# An antibody Fv against a Pseudomonas ThiS family protein

The starting design is an antibody Fv that sits across the strands and adjoining loops of a ThiS family protein from Pseudomonas. All structures and outcomes described here are computed predictions, not laboratory measurements.

Target sequence: MPQIIIASQFADLTNGRKTWALPCANALQLMEGLRVDEPLLYSAIVEGDYRLKPFISLVIDDIPYADEEQWSEIPLNAHSTALIISAVAGG

Starting design: VH: EVQLVQSGAEVKKPGESLKISCKGSGYTSNIDYIAWVRQMPGKGLEWMGMIYLFFDVARYSPSFQGQVTISADKSITTAYLQWSSLKASDTAMYYCARINFSRDKQGLYWGQGTLVTVSS VL: DIVMTQTPLSSPVTLGQPASISCRSSQSLRRAKKNNLLSWLQQRPGQPPRLLIYKASNRYSGVPDRFSGSGAGTDFTLKISRVEAEDVGVYYCMQTYQNPKTFGGGTKVEIK

In silico complex, binder last:
């Protein structure tokens, strides 16, 4: 339902997939879904305690999040997009 | 400077196809997108859907899902709105719009509009 | 979808007098700790919309200080402290909280 979109630099970590659907109702569930379904991507973008690594942004419904601590308060619905990008290309 | 320039007005007959365009300028951010907004004569604004220009991913309002196609050509920073078979009820002004979010600000930029008239 | 309800539908005002427009959302527009993701737009006759206020209360660049926004959660207000002839048009609230984005029905401001 929610659409996940990743920058091209991460595509090797997801077997070349740049977009896919991931069922989640909030950003915490999104992070948990990534950890289970895309562990290489998860390890590349998240450090412990569900913190995004430096220069990684999670953009949900066009709103960027980088140092958020309360992911469960950020909703997603069936029309949502979640874009994963880096401020530093090729990083 | 953000600018959105739309293609010119169209006069069409029911059943004809149509593709209108919205060209943006000067992007350096991967999160920018183009939305399409309909305004029927004398009515308010309706968000139709959007596309992330550089990722070629389109999402639609439920009311417009399956009714139109939103696409892009990122090489010329252009988004498109397309009908396969126009109806008289598609007569409206169509705007493209771009939302820029940053940590402390939000921008919202609009094209000049494309008037589409569909009549027998 | 988040339903946005504007009142009044029409606001005839005397030049130099204040105007006030109300917008209510069907759910809270507060995202994260402080952001109320509500924008106000102005559409002058024959023109595309333009942004006046973002995040409920922040004036966009170049917008006169007679425009102010307030409110939080589900209830928001746009005020024009002294209406000028150039303020004639239709005003929309727009939620940017989630997709699909949705607009209020509009409020026509006109000089009486």

Binder residues are marked HC (heavy chain) or LC (light chain), and unmarked residues belong to the target. Numbering runs sequentially along each chain, without an antibody numbering scheme.

HC Ile31, HC Tyr52, HC Phe55 and HC Val57 cover a hydrophobic strand surface formed by Ile5, Leu83 and Ile85, while HC Arg59 lies against Gln3, His79 and Thr81. The chains meet at the acidic loop residues Asp61 and Asp62, where HC Tyr33, LC Asn99 and LC Lys101 make polar contacts and HC Phe101 adds packing. Further along, LC Arg31 reaches Ile63 and Tyr65, and LC Tyr97 rests on Pro75.

Each variant is compared with its parent, the best design up to that point.

## The light-chain loops

The first variant carries HC Thr28Asn + HC Lys105Gly + LC Ala32Pro, and computed binding goes up. Neither HC position makes a lasting target contact before or after. LC Ala32 grazes Glu68, whereas the proline grazes Gln70 and Glu73, and neighbouring LC Arg31 gains packing against Pro75. Proline may steady the loop, but these small changes do not identify the cause. All three substitutions are carried forward.

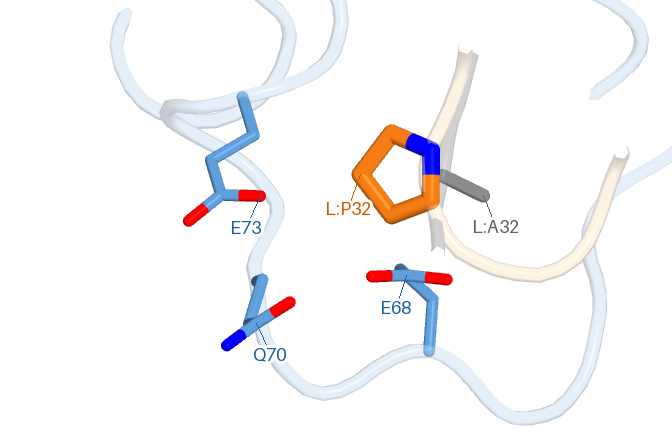
LC Ala32Pro near Glu68, Gln70 and Glu73, with the old side chain in gray, the new one in orange and target residues in blue. Each close-up shows one of several predicted models, with close polar atoms joined by dashes; some don't hold up in repeat predictions, and the text doesn't count them.

For LC Tyr97Ala + LC Asn99Trp, the predicted effect is positive. The alanine gives up packing on Pro75. The tryptophan loses asparagine's side-chain hydrogen bond to Asp61 and its contact with His79, but keeps the backbone bonds to Asp61 and Asn77 and spreads over Asp61, Asp62 and Thr81. Its broad ring plausibly outweighs the losses, although the substitutions are not separated. This variant becomes the parent.

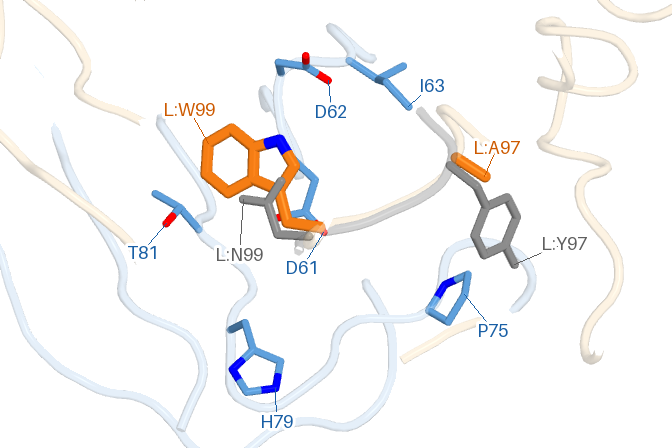
LC Tyr97Ala + LC Asn99Trp with Asp61, Asp62, Ile63, Pro75, His79 and Thr81.

With HC Leu108Glu + LC Trp99Asn, computed binding goes down sharply. No reliable pose emerges, so the new contacts are unknown. Removing the ring from the acidic loop is one possible cause. HC Leu108 has no stable target contact in the parent, but a charge there could disturb the Fv itself.

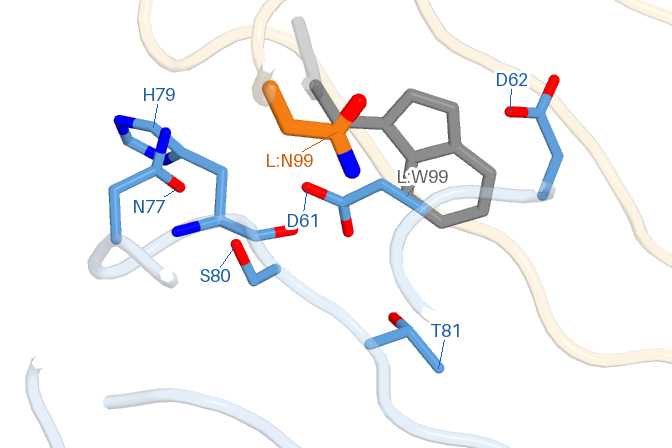
LC Trp99Asn laid onto the parent's pose, near Asp61, Asp62, Asn77 and Thr81.

HC Ser102Gly + LC Ala97Tyr + LC Trp99Asn has a strongly negative predicted effect. The restored LC residues recover their contacts with Pro75, Asp61 and His79, but position 99 no longer covers Asp62 or Thr81. HC Phe101 also loses Ile63, and LC Pro32 loses Gln70 and Glu73. The glycine stays clear of the target, though it might loosen CDR-H3. The parent is retained.

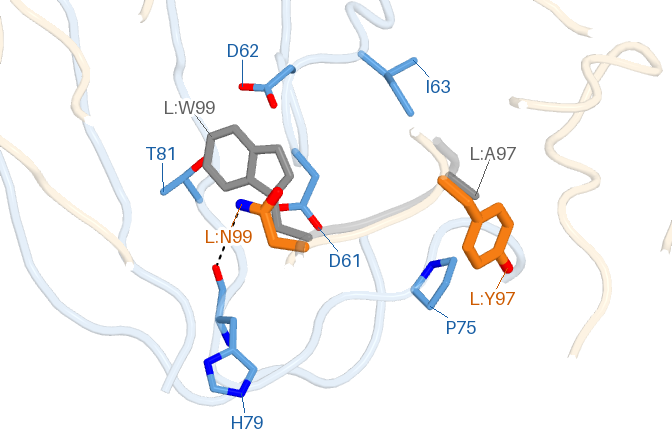
LC Ala97Tyr + LC Trp99Asn with Asp61, Asp62, Pro75, His79 and Thr81.

## Heavy-chain contacts and the light-chain rim

Computed binding drops steeply with HC Phe55Arg + HC Phe101Tyr. In the parent, HC Phe55 lies on Ile5 and Leu83, and HC Phe101 on Asp62, Ile63 and Pro64. The variant cannot be placed with confidence. Arginine seems a poor match for the hydrophobic strands, but the added hydroxyl at HC position 101 could also contribute.

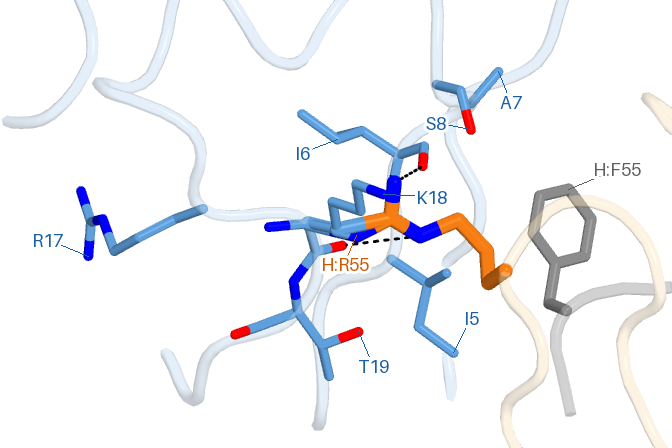
HC Phe55Arg with target residues including Ile5, Ala7, Arg17 and Thr19.

The predicted effect of LC Pro32Arg + LC Trp99Lys is strongly negative. Both new residues form salt bridges, the arginine with Glu68 and the lysine with Asp62. However, the proline's packing along Glu68, Gln70, Glu73 and Ile74 is gone, LC Lys33 loses its bond to the Asp67 backbone, and LC Lys34 leaves Ile63. Charge pairing apparently does not repay a less well seated CDR-L1.

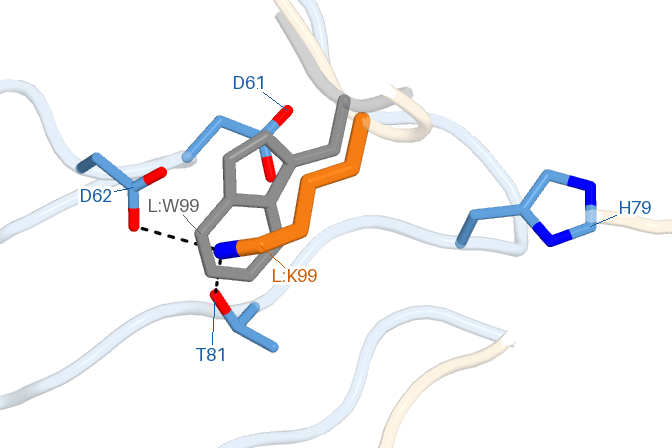
LC Trp99Lys beside Asp61, Asp62, His79 and Thr81.

At the same positions, LC Pro32Ala + LC Trp99His lowers computed binding. Histidine hydrogen-bonds to both Asp61 and Asp62, while alanine touches Tyr65 in place of the stretch that proline covers. LC Lys33 and LC Lys34 lose their bonds to the target backbone. Both replacements of the proline thus coincide with losses in its neighbours, suggesting that it organizes the loop, although LC position 99 changes each time too.

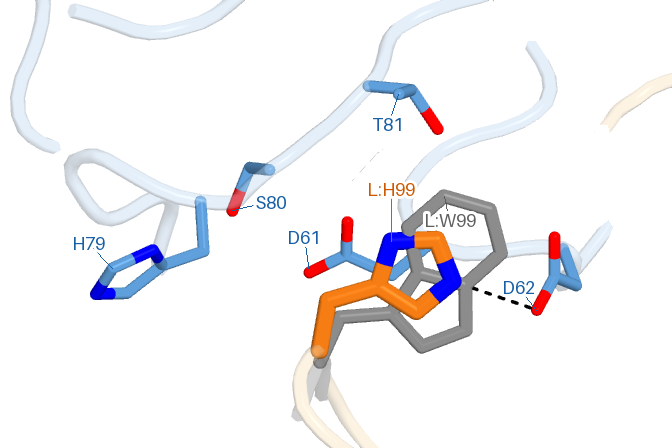
LC Trp99His beside Asp61, Asp62, His79, Ser80 and Thr81.

When the parent receives LC Arg31Gln + LC Gln98Leu, computed binding goes down by a wide margin. The new glutamine hydrogen-bonds to Tyr65, and the leucine takes over the arginine's packing on Pro75. Across the interface, HC Ile31 loses Leu83 and HC Phe55 loses Ile5. The Fv may shift at the expense of its hydrophobic contacts, despite a new salt bridge between HC Arg59 and Asp62.

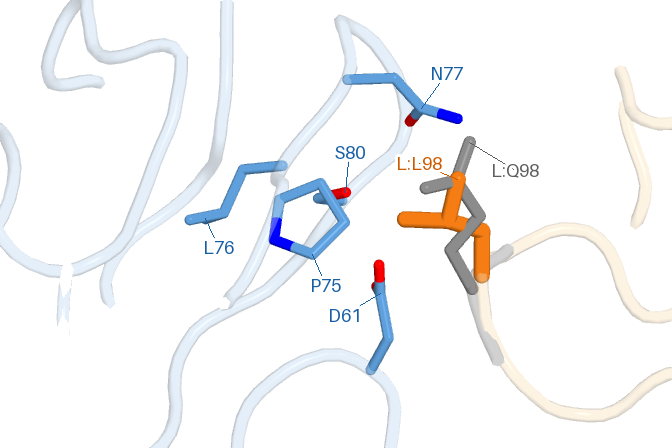
LC Gln98Leu near Asp61, Pro75, Leu76, Asn77 and Ser80.

For HC Arg59Leu + LC Arg31Ile, the predicted effect is large and negative. Leucine cannot reproduce the side-chain hydrogen bonds from HC Arg59 to the backbone of Met1, Ala78 and His79, and branched isoleucine may not reach Pro75 as LC Arg31 does. Without a dependable pose, both explanations remain tentative. The parent is unchanged.

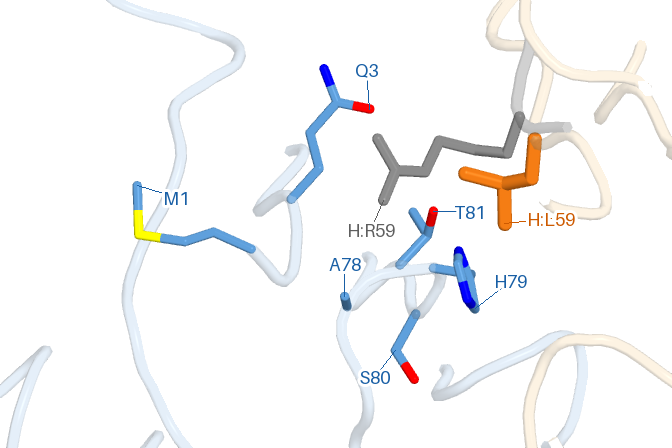
HC Arg59Leu laid onto the parent's pose, near Met1, Gln3, Ala78 and His79.

## Around target His79 and Thr81

LC Asn35Gly + LC Trp99Tyr raises computed binding. Tyrosine preserves the backbone bonds and packing of tryptophan, and adds contact with His79 and a hydrogen bond to Asp62. A ring bearing a hydroxyl appears well suited to a site that offers both a packing surface and a carboxylate. HC Phe55 also gains Ala7. LC position 35 makes no steady contact, though an indirect contribution is possible. Both substitutions enter the parent.

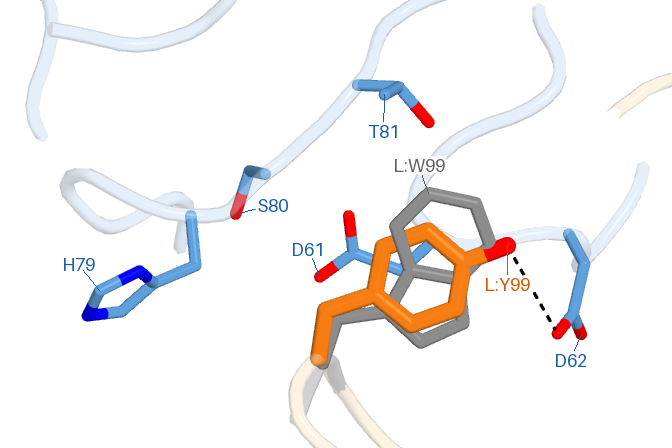
LC Trp99Tyr beside Asp61, Asp62, His79, Ser80 and Thr81.

With HC Asn30Ile + HC Arg59Ser, the predicted effect is positive. The isoleucine packs against Ile85, extending hydrophobic coverage from a previously unengaged position. Serine gives up arginine's packing and its bond to Ala78, but hydrogen-bonds to the His79 backbone, and the backbone of HC Ala58 gains a bond to Gln3. The shorter side chain may let CDR-H2 approach more closely. Either substitution could supply the gain, and both are kept.

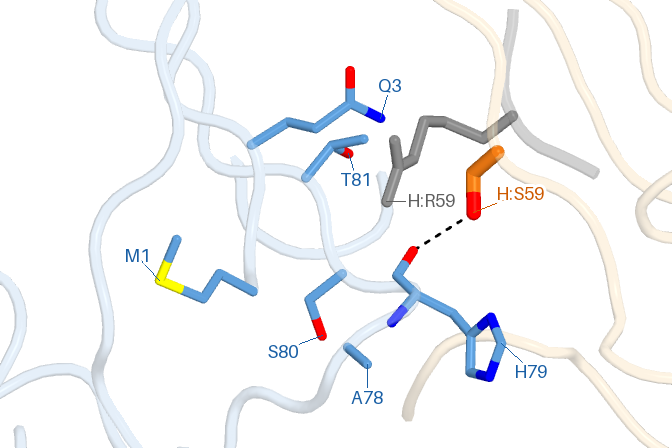
HC Arg59Ser near Gln3, Ala78, His79, Ser80 and Thr81.

## Target Asp62 and its flanks

Computed binding goes down with HC Tyr33Trp + HC Phe101Leu + LC Lys101Arg. Tryptophan keeps tyrosine's packing and hydrogen bond at Asp62. Leucine, however, loses the phenylalanine's hold on Asp62, Ile63 and Pro64, and arginine retains the Asp62 salt bridge without lysine's bond to the Asp61 backbone. These losses suggest that shape matters here even when chemical character is conserved.

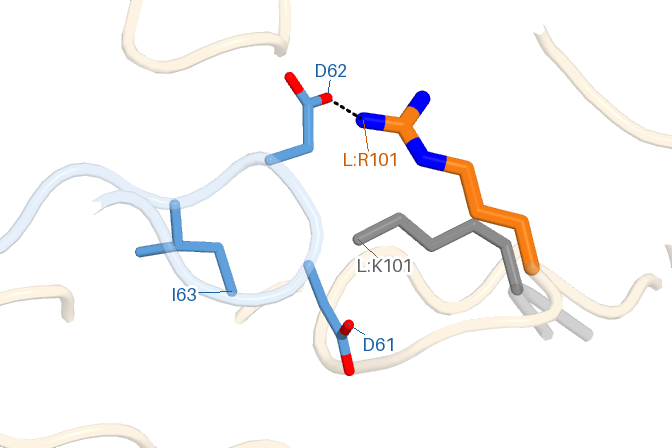
LC Lys101Arg beside Asp61, Asp62 and Ile63.

The variant HC Tyr33Arg + HC Phe55Leu + LC Tyr99Arg shows a strongly negative predicted effect. Both arginines engage Asp62, the HC one through a bond to its backbone and the LC one through a salt bridge. Leucine keeps Leu83 but loses Ile5 and Ala7, while HC Ile31 and HC Tyr52 also lose strand contacts. Thinner hydrophobic packing is a plausible cause, as is crowding of positive charge near LC Lys101.

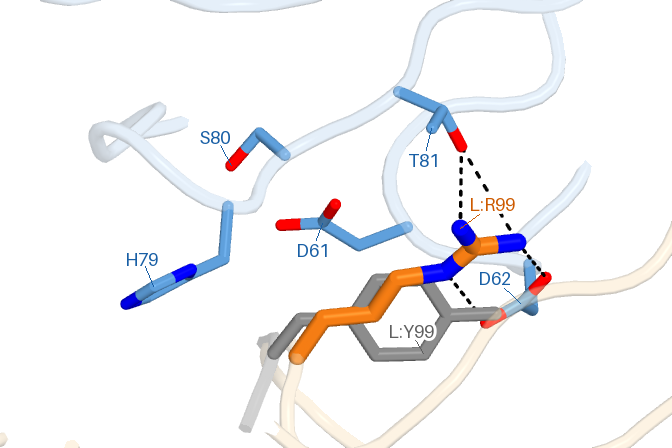
LC Tyr99Arg beside Asp61, Asp62, His79, Ser80 and Thr81.

HC Ile31Ser + LC Tyr99Lys leaves computed binding about level, and the parent stays. Serine loses the contact with Leu83. Lysine keeps the backbone bonds, forms a salt bridge with Asp62 and hydrogen-bonds to Thr81. HC Tyr52 gains bonds to Asp62 and Thr81, while HC bonds to Gln3 and His79 disappear, so gains and losses may cancel. Lysine is tolerated in this setting, which hints that LC Pro32Arg contributes to the earlier lysine variant's decline.

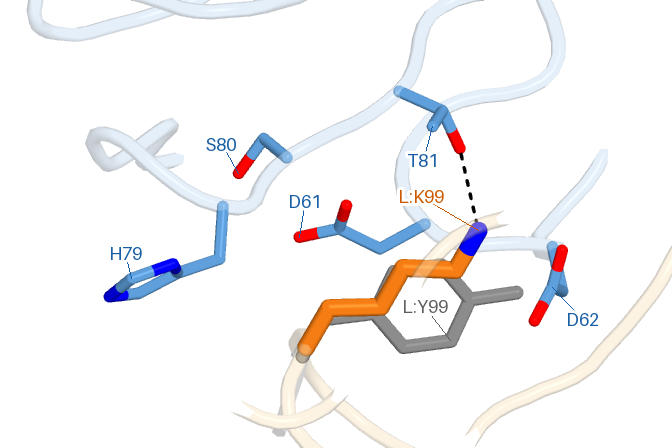
LC Tyr99Lys beside Asp61, Asp62, His79, Ser80 and Thr81.

For LC Ala97Tyr + LC Tyr99Asn, the predicted effect is negative. The restored tyrosine only brushes Ile63 and Pro75. Asparagine bonds to Asp61 and the His79 backbone but lacks the ring's contacts with Asp62 and Thr81. HC Phe101 also loses Pro64, and LC Pro32 loses Glu68. The added hydrogen bonds seem not to make up for the lost packing.

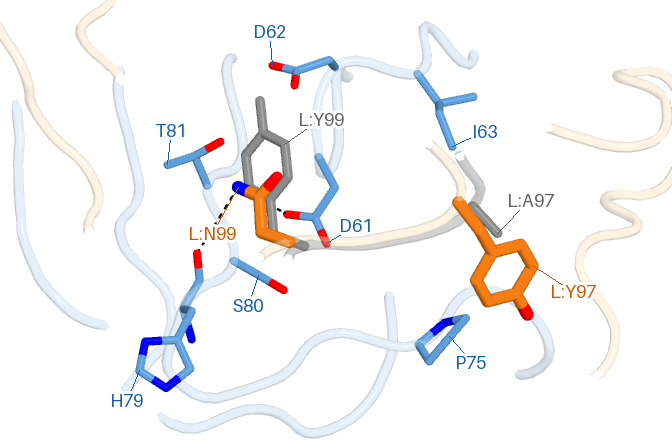
LC Ala97Tyr + LC Tyr99Asn with Asp61, Asp62, Ile63, Pro75, His79 and Thr81.

With HC Phe55Tyr + HC Phe101Leu + LC Arg31Lys, computed binding falls far below that of the parent. Tyrosine keeps Ile5 and Leu83 but loses Ala7, leucine retains only Asp62, and lysine merely skims Tyr65 and Pro75, where arginine packs. HC Ile31 and LC Pro32 lose contacts as well. Packing thins across the interface, and no single substitution can be held responsible.

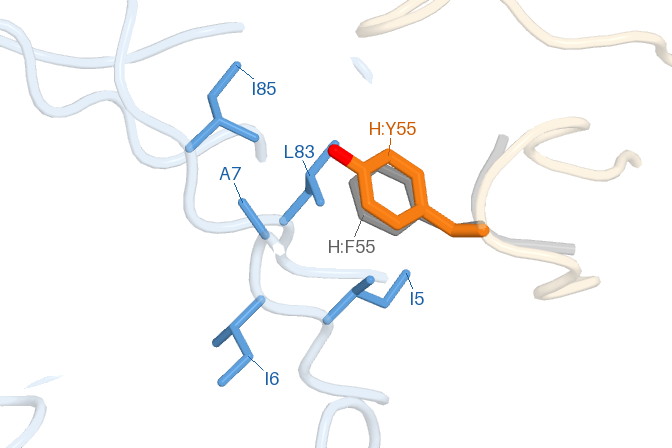
HC Phe55Tyr near Ile5, Ile6, Ala7, Leu83 and Ile85.

## The whole interface

The best design is the parent formed by adding HC Asn30Ile + HC Arg59Ser. It also differs from the start by HC Thr28Asn + HC Lys105Gly + LC Ala32Pro + LC Asn35Gly + LC Tyr97Ala + LC Asn99Tyr. Its computed binding is far above that of the starting design, and its interface is predicted with confidence.

Final design: VH: EVQLVQSGAEVKKPGESLKISCKGSGYNSIIDYIAWVRQMPGKGLEWMGMIYLFFDVASYSPSFQGQVTISADKSITTAYLQWSSLKASDTAMYYCARINFSRDGQGLYWGQGTLVTVSS VL: DIVMTQTPLSSPVTLGQPASISCRSSQSLRRPKKGNLLSWLQQRPGQPPRLLIYKASNRYSGVPDRFSGSGAGTDFTLKISRVEAEDVGVYYCMQTAQYPKTFGGGTKVEIK

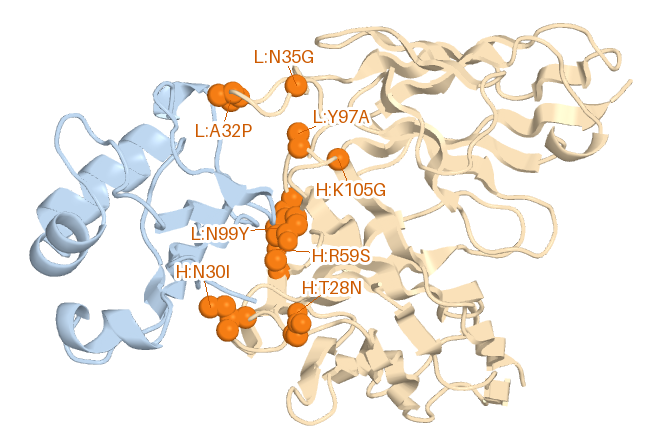
The final complex, with the target in pale blue, the binder in pale orange and side chains that differ from the start as orange spheres.

On the strand surface of Ile5, Ala7, Leu83 and Ile85, the predictions favor hydrophobic cover from HC Ile30, HC Tyr52, HC Phe55 and HC Val57, while HC Ile31 appears less essential. Beside His79, they favor a design with a small hydrogen-bonding residue, HC Ser59.

Around Asp61 and Asp62, they favor aromatic packing combined with well-placed donors: HC Tyr33, HC Phe101, LC Lys101 and LC Tyr99. At LC position 99, tryptophan and lysine are also workable in some settings. Along the rim from Ile63 to Pro75, they favor the long side chain of LC Arg31 and the rigid LC Pro32, with LC Lys33 and LC Lys34 bonding to the target backbone.

Because every variant combines substitutions, these preferences are inferences. The predictions argue against replacing HC Phe55, HC Phe101, LC Arg31 or LC Pro32, against returning LC position 99 to asparagine, and against giving up broad packing for extra salt bridges to this acidic target.